The patch of the NlpC/P60 domain-containing protein that this minibinder covers spans helices, strands and loops, mixing acidic side chains with tryptophans and other nonpolar residues. All the structures here are computed models, and every binding outcome is predicted from them rather than measured.

Target: MTVAVDTISRNALRWADEHLDSTAYTTRCLAFVEDAIERANEVEIFGGDYAGESADRYGATHTADPAPPGAFVFYRSVGDIEGIRRDWGHVGLSMGDGRVIHAWDRVRVDEASALASLSPAPGWEPLSFRGWTPLSRILEGSRPATWTTDAATAAAHQQAQWLEQDRRGSAPTR

Starting binder, 76 residues: MRRWSRSTRSRSADRYLFKLGQRVVDALVEANGGGEITDEAIDRFLADNPGFYNPLPRAAVKALIKRILELRKELQ

Structure prediction before any mutation:
């Protein structure tokens, strides 16, 4: 089934706006933008394991301002998570007018140029703009999918599973 | 395949950050010495222990702490 990219971007942005101020995606910026595309349009897309890897896989090479609606806007975000130092990255969904909706401490809207001013944790490099990927590229290789559990419930269920796994004392976490 | 690989294995950053959040909550609970953990106690702990929530910004760490505390109450 072929749907116009403009329709897909409008659906995703409407979905994202409906989640404004939600804390369900705290620390999970890539999951938020992927869910916005996927759940609003009943598709599955295939990116990386974290924002930085998605930027690499998609080729986040566009820098023209503003990014079109529904583009993934990538930022470099380098630091250490659990002993692994790398560009973990940050990503938001372009609103088409120079603003980005994204999951930071909560789902929020910021000017694309102002995200670099968000202060990272001590020991992290300053957040810096990397580039953006158009929705048409993100949709390459996508396939139909049905989502029967709402996003907040699915996120809470996964986090509860992680909590149970770690509570058993056999989890490989410290 | 549904979202199996993405929700259980493919999003390592999310998993690692959740583990970090749990370590921060454990340290907070120990420092609090029992009783209710208030917003003010969280703020004070984060101000006093910035090394515990590296790499997360303070606002995101506080939100994650509150999420984990809520989940722990729901799971007993």
């Amino acid at each position: 089934m072929t749907v116009a990219v403009d329709t897909i971007s409008r659906n995703a942005l409407r979905w994202a706006d409906e989640h404004l101020d939600s804390t369900a995606y705290t620390t999970r910026c890539l999951a938020f933008v992927e869910d916005a595309i996927e759940r609003a349009n009943e598709v599955e897309i295939f990116g990386g394991d974290y924002a930085g890897e998605s930027a690499d896989r998609y080729g986040a090479t566009h820098t023209a301002d503003p990014a079109p609606p529904g583009a993934f806007v990538f930022y470099r975000s380098v630091g250490d998570i659990e002993g692994i130092r790398r560009d973990w990255g940050h990503v938001g969904l372009s609103m088409g007018d120079g603003r980005v909706i994204h999951a930071w401490d909560r789902v929020r809207v910021d000017e694309a140029s102002a995200l670099a001013s968000l202060s990272p944790a001590p020991g992290w490099e300053p957040l810096s703009f990397r580039g953006w990927t158009p929705l048409s590229r993100i949709l390459e290789g996508s396939r139909p999918a049905t989502w029967t559990t709402d996003a907040a419930t699915a996120a809470a269920h996964q986090q509860a599973q992680w909590l149970e796994q770690d509570r058993r004392g056999s989890a490989p976490t410290r | 395949m549904r979202r199996w690989s993405r929700s259980t294995r493919s999003r390592s950053a999310d998993r690692y950050l959740f583990k970090l959040g749990q370590r921060v909550v454990d340290a907070l609970v120990e420092a609090n010495g029992g009783g209710e953990i208030t917003d003010e106690a969280i703020d004070r702990f984060l101000a006093d222990n910035p090394g515990f929530y590296n790499p997360l910004p303070r606002a995101a760490v506080k939100a994650l702490i509150k999420r984990i505390l809520e989940l722990r109450k729901e799971l007993q």

Each variant is compared with the parent sequence, the best design so far. Mutations are always in the binder, and the residues they touch belong to the target.

## M1P/R9Y

Neither Met1, at the N-terminus, nor Arg9, in a loop, holds a steady contact. Does M1P/R9Y bind better or worse?

Worse: predicted binding drops. The replacements make no steady contact either, and although binder Gln22 stops packing against target Asp166, the contacts offer no clear cause.

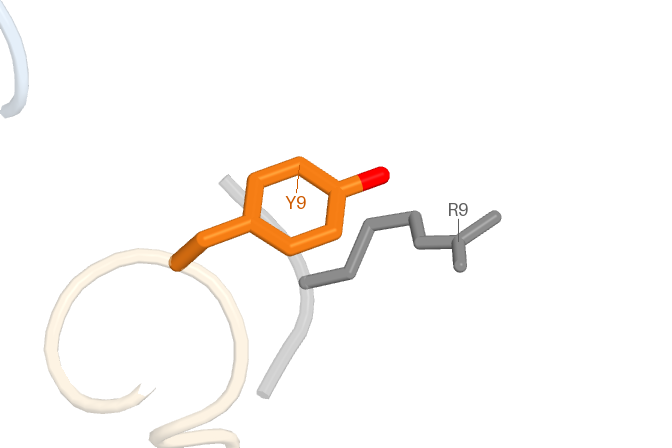
R9Y, with the old binder overlaid on the new pose, shows the old side chain in gray and the new in orange, while target residues, blue elsewhere, are too distant to draw. Only one of the repeated predictions is pictured each time, with dashes for its possible hydrogen bonds; a bond that most other predictions lack is treated as absent in the text.

## A13P

Ala13, at the start of helix 1, rests against target Trp88. Does A13P tighten or loosen the modelled complex?

It tightens it greatly and becomes the parent sequence. Pro13 reaches Ile81 as well as Trp88, so a larger nonpolar side chain probably fills this spot better. Elsewhere, binder Arg3 gains a salt bridge to Glu44, while binder Arg11 loses both its bridge to Glu34 and its closeness to the like-charged Arg28.

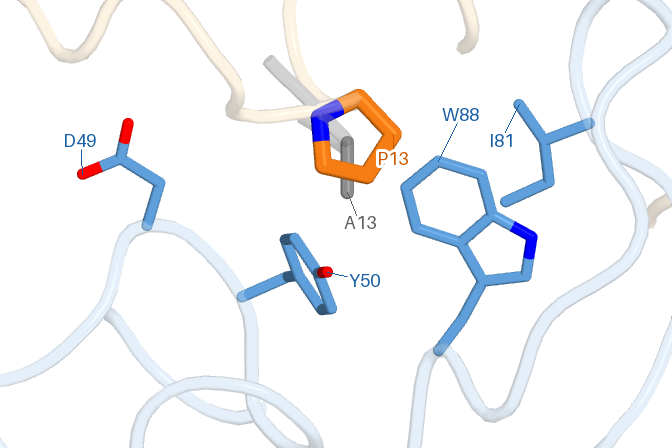
A13P beside target Asp49, Tyr50, Ile81 and Trp88.

## R67E/L75F

In helix 3, Arg67 lies against target Thr23 and Ala24 and hydrogen-bonds to Gln159, while Leu75 touches Ala160 and Leu163. Does R67E/L75F attach better?

No, it is predicted to attach far less well. The model cannot place the binder reliably. Reversing the charge at 67 is a plausible cause, but the bulkier Phe75 could also contribute.

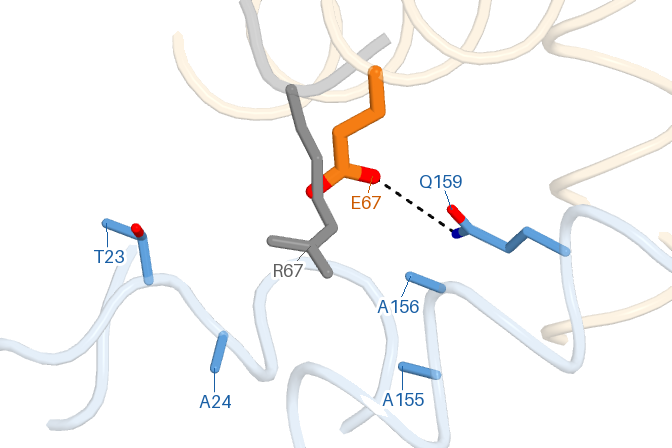
R67E with target Thr23, Ala24 and Gln159.

## R15N

Arg15 in helix 1 leans on target Trp162, hydrogen-bonds to Gln165 and forms a salt bridge with Asp166. Is R15N a better or worse binder?

Neither: predicted binding is about the same, so the parent sequence stays. Asn15 keeps only the Trp162 contact, suggesting that arginine's polar links add little here.

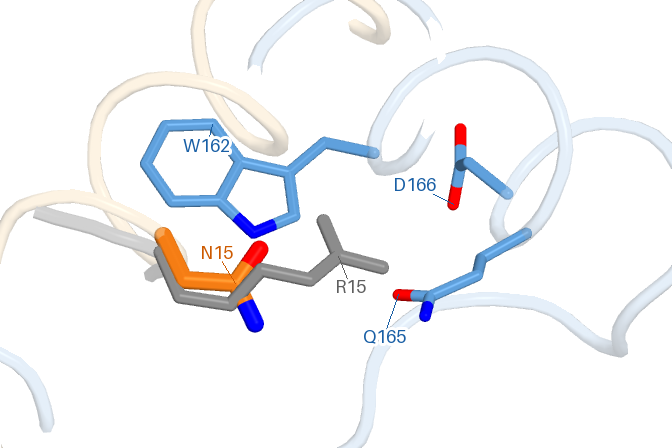
R15N near target Trp162, Gln165 and Asp166.

## P13V/R15L

Pro13 sits on target Ile81 and Trp88, and Arg15 meets Trp162, Gln165 and Asp166. Does P13V/R15L tighten or loosen the complex?

Neither, in the model, although the pose shifts. Val13 touches Tyr50 and Trp88, and Leu15 keeps Trp162. Valine may supply much the same nonpolar bulk as proline.

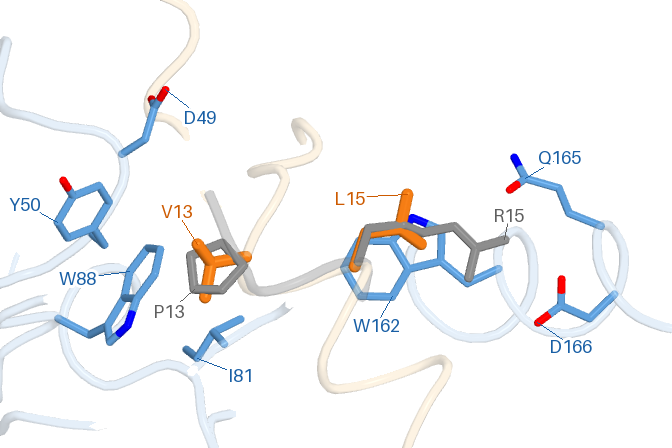
P13V/R15L with target Tyr50, Ile81, Trp88 and Trp162.

## R9D/Y16I

In this parent sequence, Arg9 forms a salt bridge with target Glu34, hydrogen-bonds to the Gly48 backbone and touches Asp49. Tyr16 in helix 1 covers Ile81 and Glu82. Does R9D/Y16I improve attachment?

No, the computed attachment is weaker. Asp9 has no stable partner, and Ile16 keeps only Glu82. An acid probably suits this acidic patch poorly, though the lost Ile81 contact may matter too.

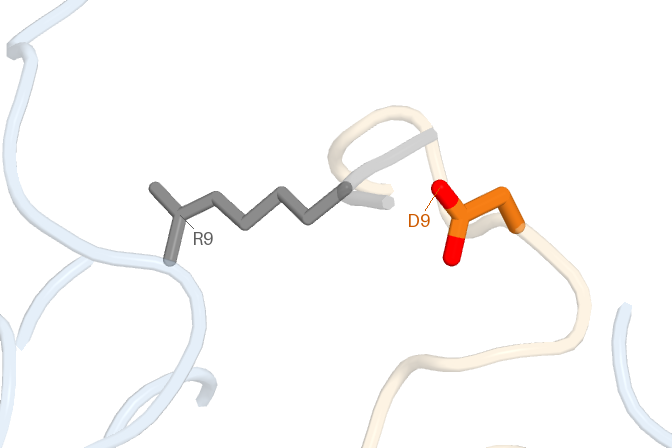
R9D, with the old binder overlaid on the new pose and no target residue near enough to draw.

## F18P

Phe18 in helix 1 nestles among target Gln159, Trp162 and Leu163. Does binding rise or fall with F18P?

Predicted binding falls sharply, and no trustworthy pose emerges. Proline removes the aromatic ring and, within a helix, a backbone hydrogen bond, so both packing and helix shape probably suffer.

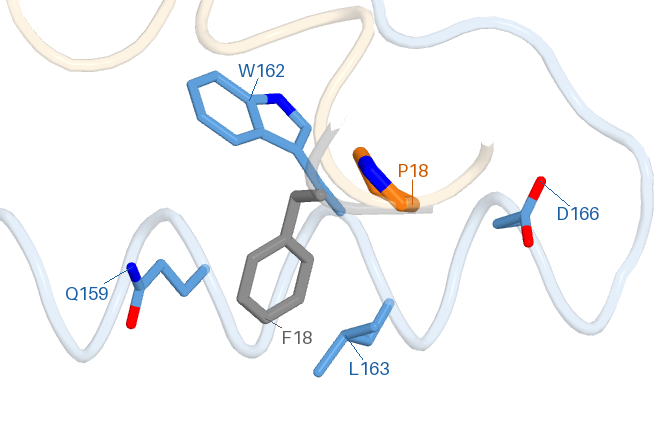
F18P beside target Gln159, Trp162 and Leu163.

## L17E/R67I

Leu17 in helix 1 touches target Thr27 and Ile81, and Arg67 spans Thr23, Ala24 and Gln159. Is the complex tighter or looser with L17E/R67I?

Much looser, according to the model. Glu17 hydrogen-bonds to Thr27 but leaves Ile81, and Ile67 only grazes Thr23 and Gln159. A charge beside a nonpolar residue and a lost hydrogen bond at 67 could both be costly.

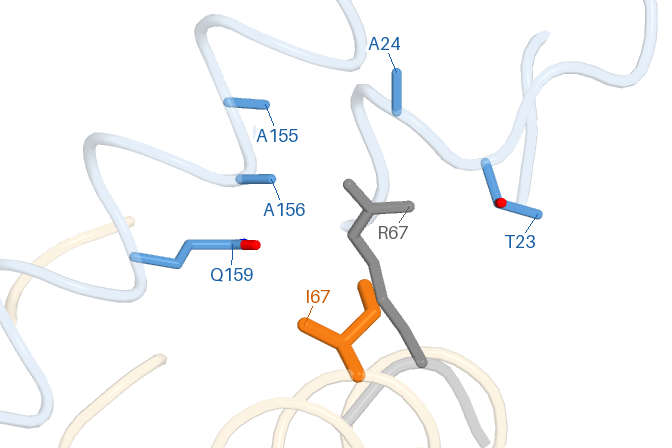
R67I near target Thr23, Ala24 and Gln159.

## P55A/R67Y

Pro55, in the loop before helix 3, rests on target Ile81 and Trp124, while Arg67 hydrogen-bonds to Gln159. Does P55A/R67Y attach better?

No, predicted attachment is far poorer, and the pose is too uncertain to read contacts from. Alanine may loosen the loop, or tyrosine may fit badly where a flexible arginine lies.

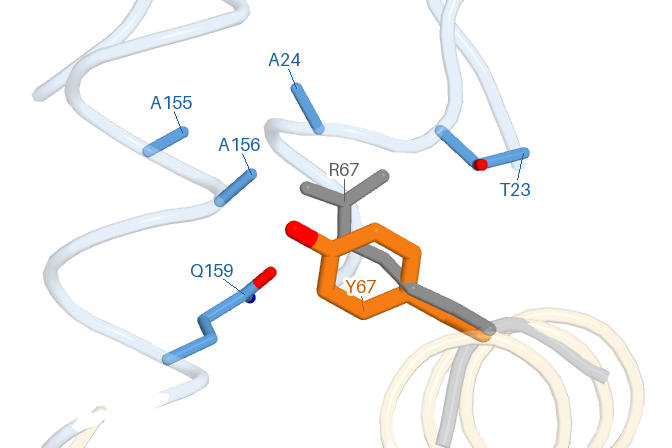
R67Y, overlaid on the earlier design's pose, with target Thr23, Ala24 and Gln159.

## Y16K/R67K

Tyr16 contacts target Ile81 and Glu82, and Arg67 contacts Thr23, Ala24 and Gln159. Does Y16K/R67K bind better or worse?

It is predicted to bind about equally well. Lys16 keeps both neighbours, and Lys67 hydrogen-bonds to Thr23. Unlike glutamate, isoleucine or tyrosine, lysine preserves a long, positive side chain at 67, which may be why it is tolerated.

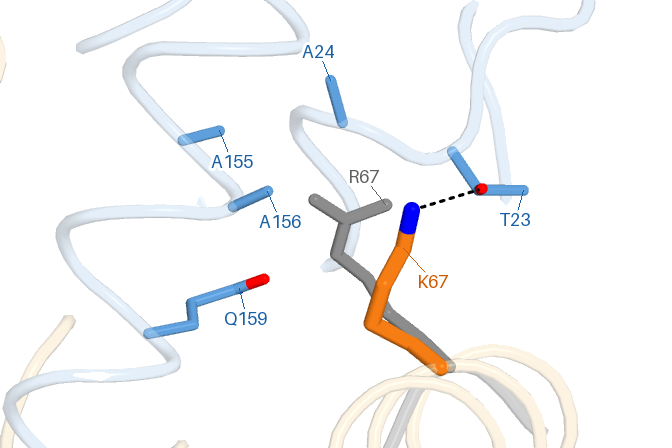
R67K beside target Thr23, Ala24 and Gln159.

## R6I

Arg6, in the loop before helix 1, forms salt bridges with target Glu34 and Glu38. Does R6I tighten or loosen the complex?

It loosens the modelled complex greatly. Ile6 merely brushes Gln158 and Trp162, and binder Arg3 loses its backbone hydrogen bond to Thr146. This lone mutation suggests that Arg6 anchors the N-terminal segment through charge pairing.

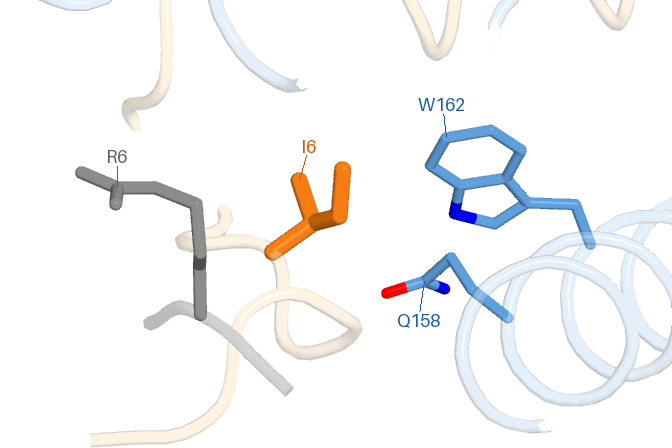
R6I, with the old binder overlaid on the new pose, near target Gln158 and Trp162.

## D14N/A63L

Asp14 in helix 1 lies against target Arg28, and Ala63 in helix 3 against Asp105. Does D14N/A63L help the binder attach?

No, it is expected to attach much less well. The pose shifts, with Asn14 hardly reaching Trp162 and Leu63 meeting Thr23 and Thr26. Either the lost charge near Arg28 or the extra bulk at 63 might displace the binder.

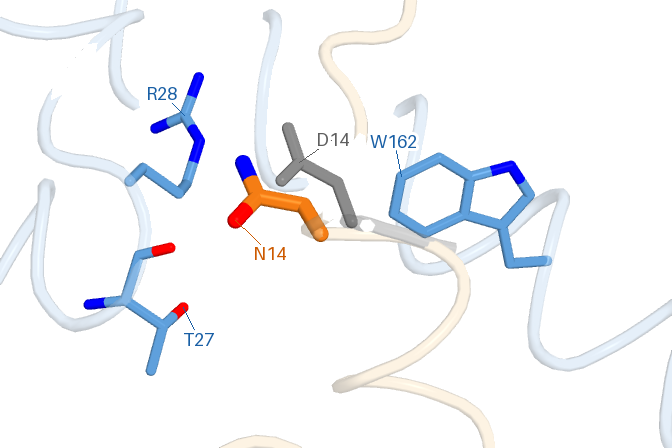
D14N with target Thr27, Arg28 and Trp162.

## S12V/L64A

Ser12, just before helix 1, only skims target Asp49, and Leu64 in helix 3 lightly touches Thr26 and Thr27. Is S12V/L64A better or worse?

Far worse, in the prediction. Val12 still skims Asp49, and Ala64 has no steady contact. Such small changes do not explain the drop, though Leu64 might support the binder's own fold.

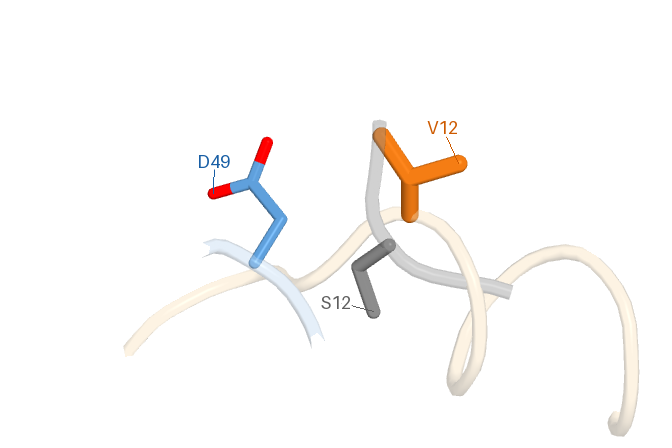
S12V beside target Asp49.

## Q22T/A59D

Gln22 in helix 1 touches target Leu163 and hydrogen-bonds to Asp166, while Ala59 in helix 3 meets Asp105. Does Q22T/A59D tighten or loosen the complex?

It tightens the modelled complex and becomes the parent sequence. Thr22 keeps the Asp166 hydrogen bond, and Asp59 stays against Asp105 despite their like charges. These contacts do not explain the gain, and neither mutation can be credited alone.

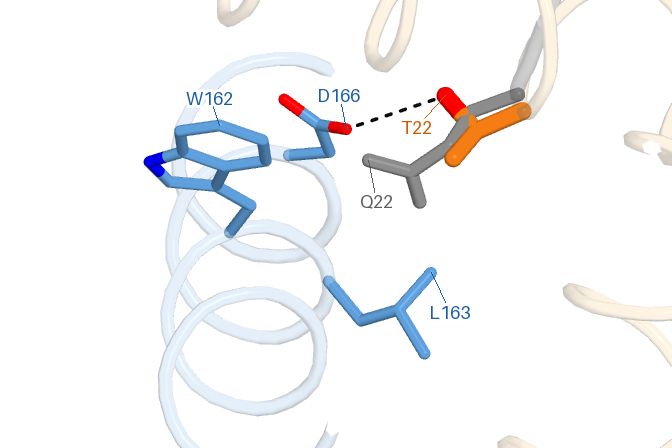
Q22T near target Trp162, Leu163 and Asp166.

## R2H/N54D

Arg2, in the N-terminal strand, scarcely reaches target Thr146 and Thr148, and loop residue Asn54 brushes Pro122 and Trp124. Does R2H/N54D attach better?

No, predicted attachment is about as before, so the parent sequence stays. His2 settles against both threonines, while Asp54 remains peripheral. The added packing appears to bring little net benefit.

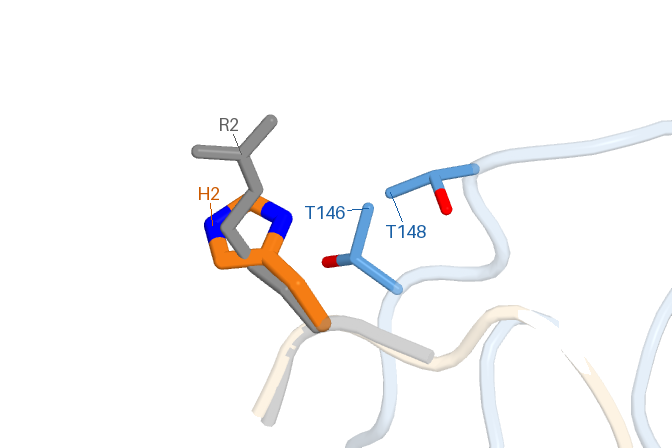
R2H beside target Thr146 and Thr148.

## What the predictions favor

The best design is A13P/Q22T/A59D, predicted to bind far better than the start, with a confidently modelled interface.

Its sequence: MRRWSRSTRSRSPDRYLFKLGTRVVDALVEANGGGEITDEAIDRFLADNPGFYNPLPRDAVKALIKRILELRKELQ

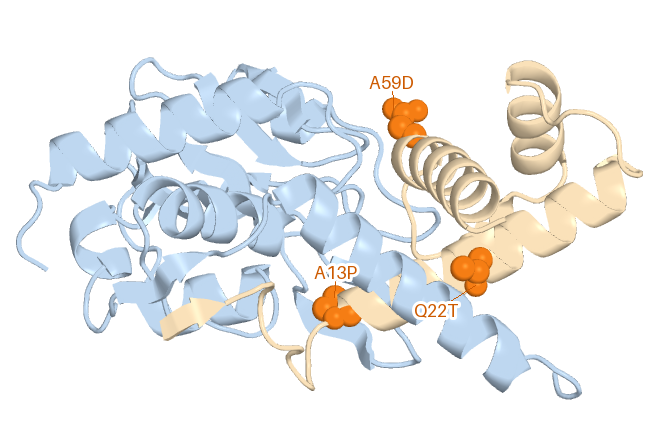
The final complex, with the target pale blue, the binder pale orange and the side chains changed by A13P/Q22T/A59D as orange spheres.

The predictions favor positive binder residues facing the target's acidic patch around Glu34 and Glu38, most clearly Arg6 and probably Arg9. In helix 1, they favor a compact nonpolar residue larger than alanine at 13, against target Trp88, and keeping Phe18 against Trp162 and Leu163. Binder position 67 seems to want arginine or lysine near target Thr23, although it is never mutated alone. Thr22 and Asp59 are favored as a pair, while position 15 tolerates other side chains.

The clearest things to avoid are a nonpolar replacement for Arg6 and proline at 18. Paired mutations also counsel caution with acids at binder positions 9 and 17, smaller residues at 55 and 64, a neutral residue at 14, and extra bulk at 63 and 75.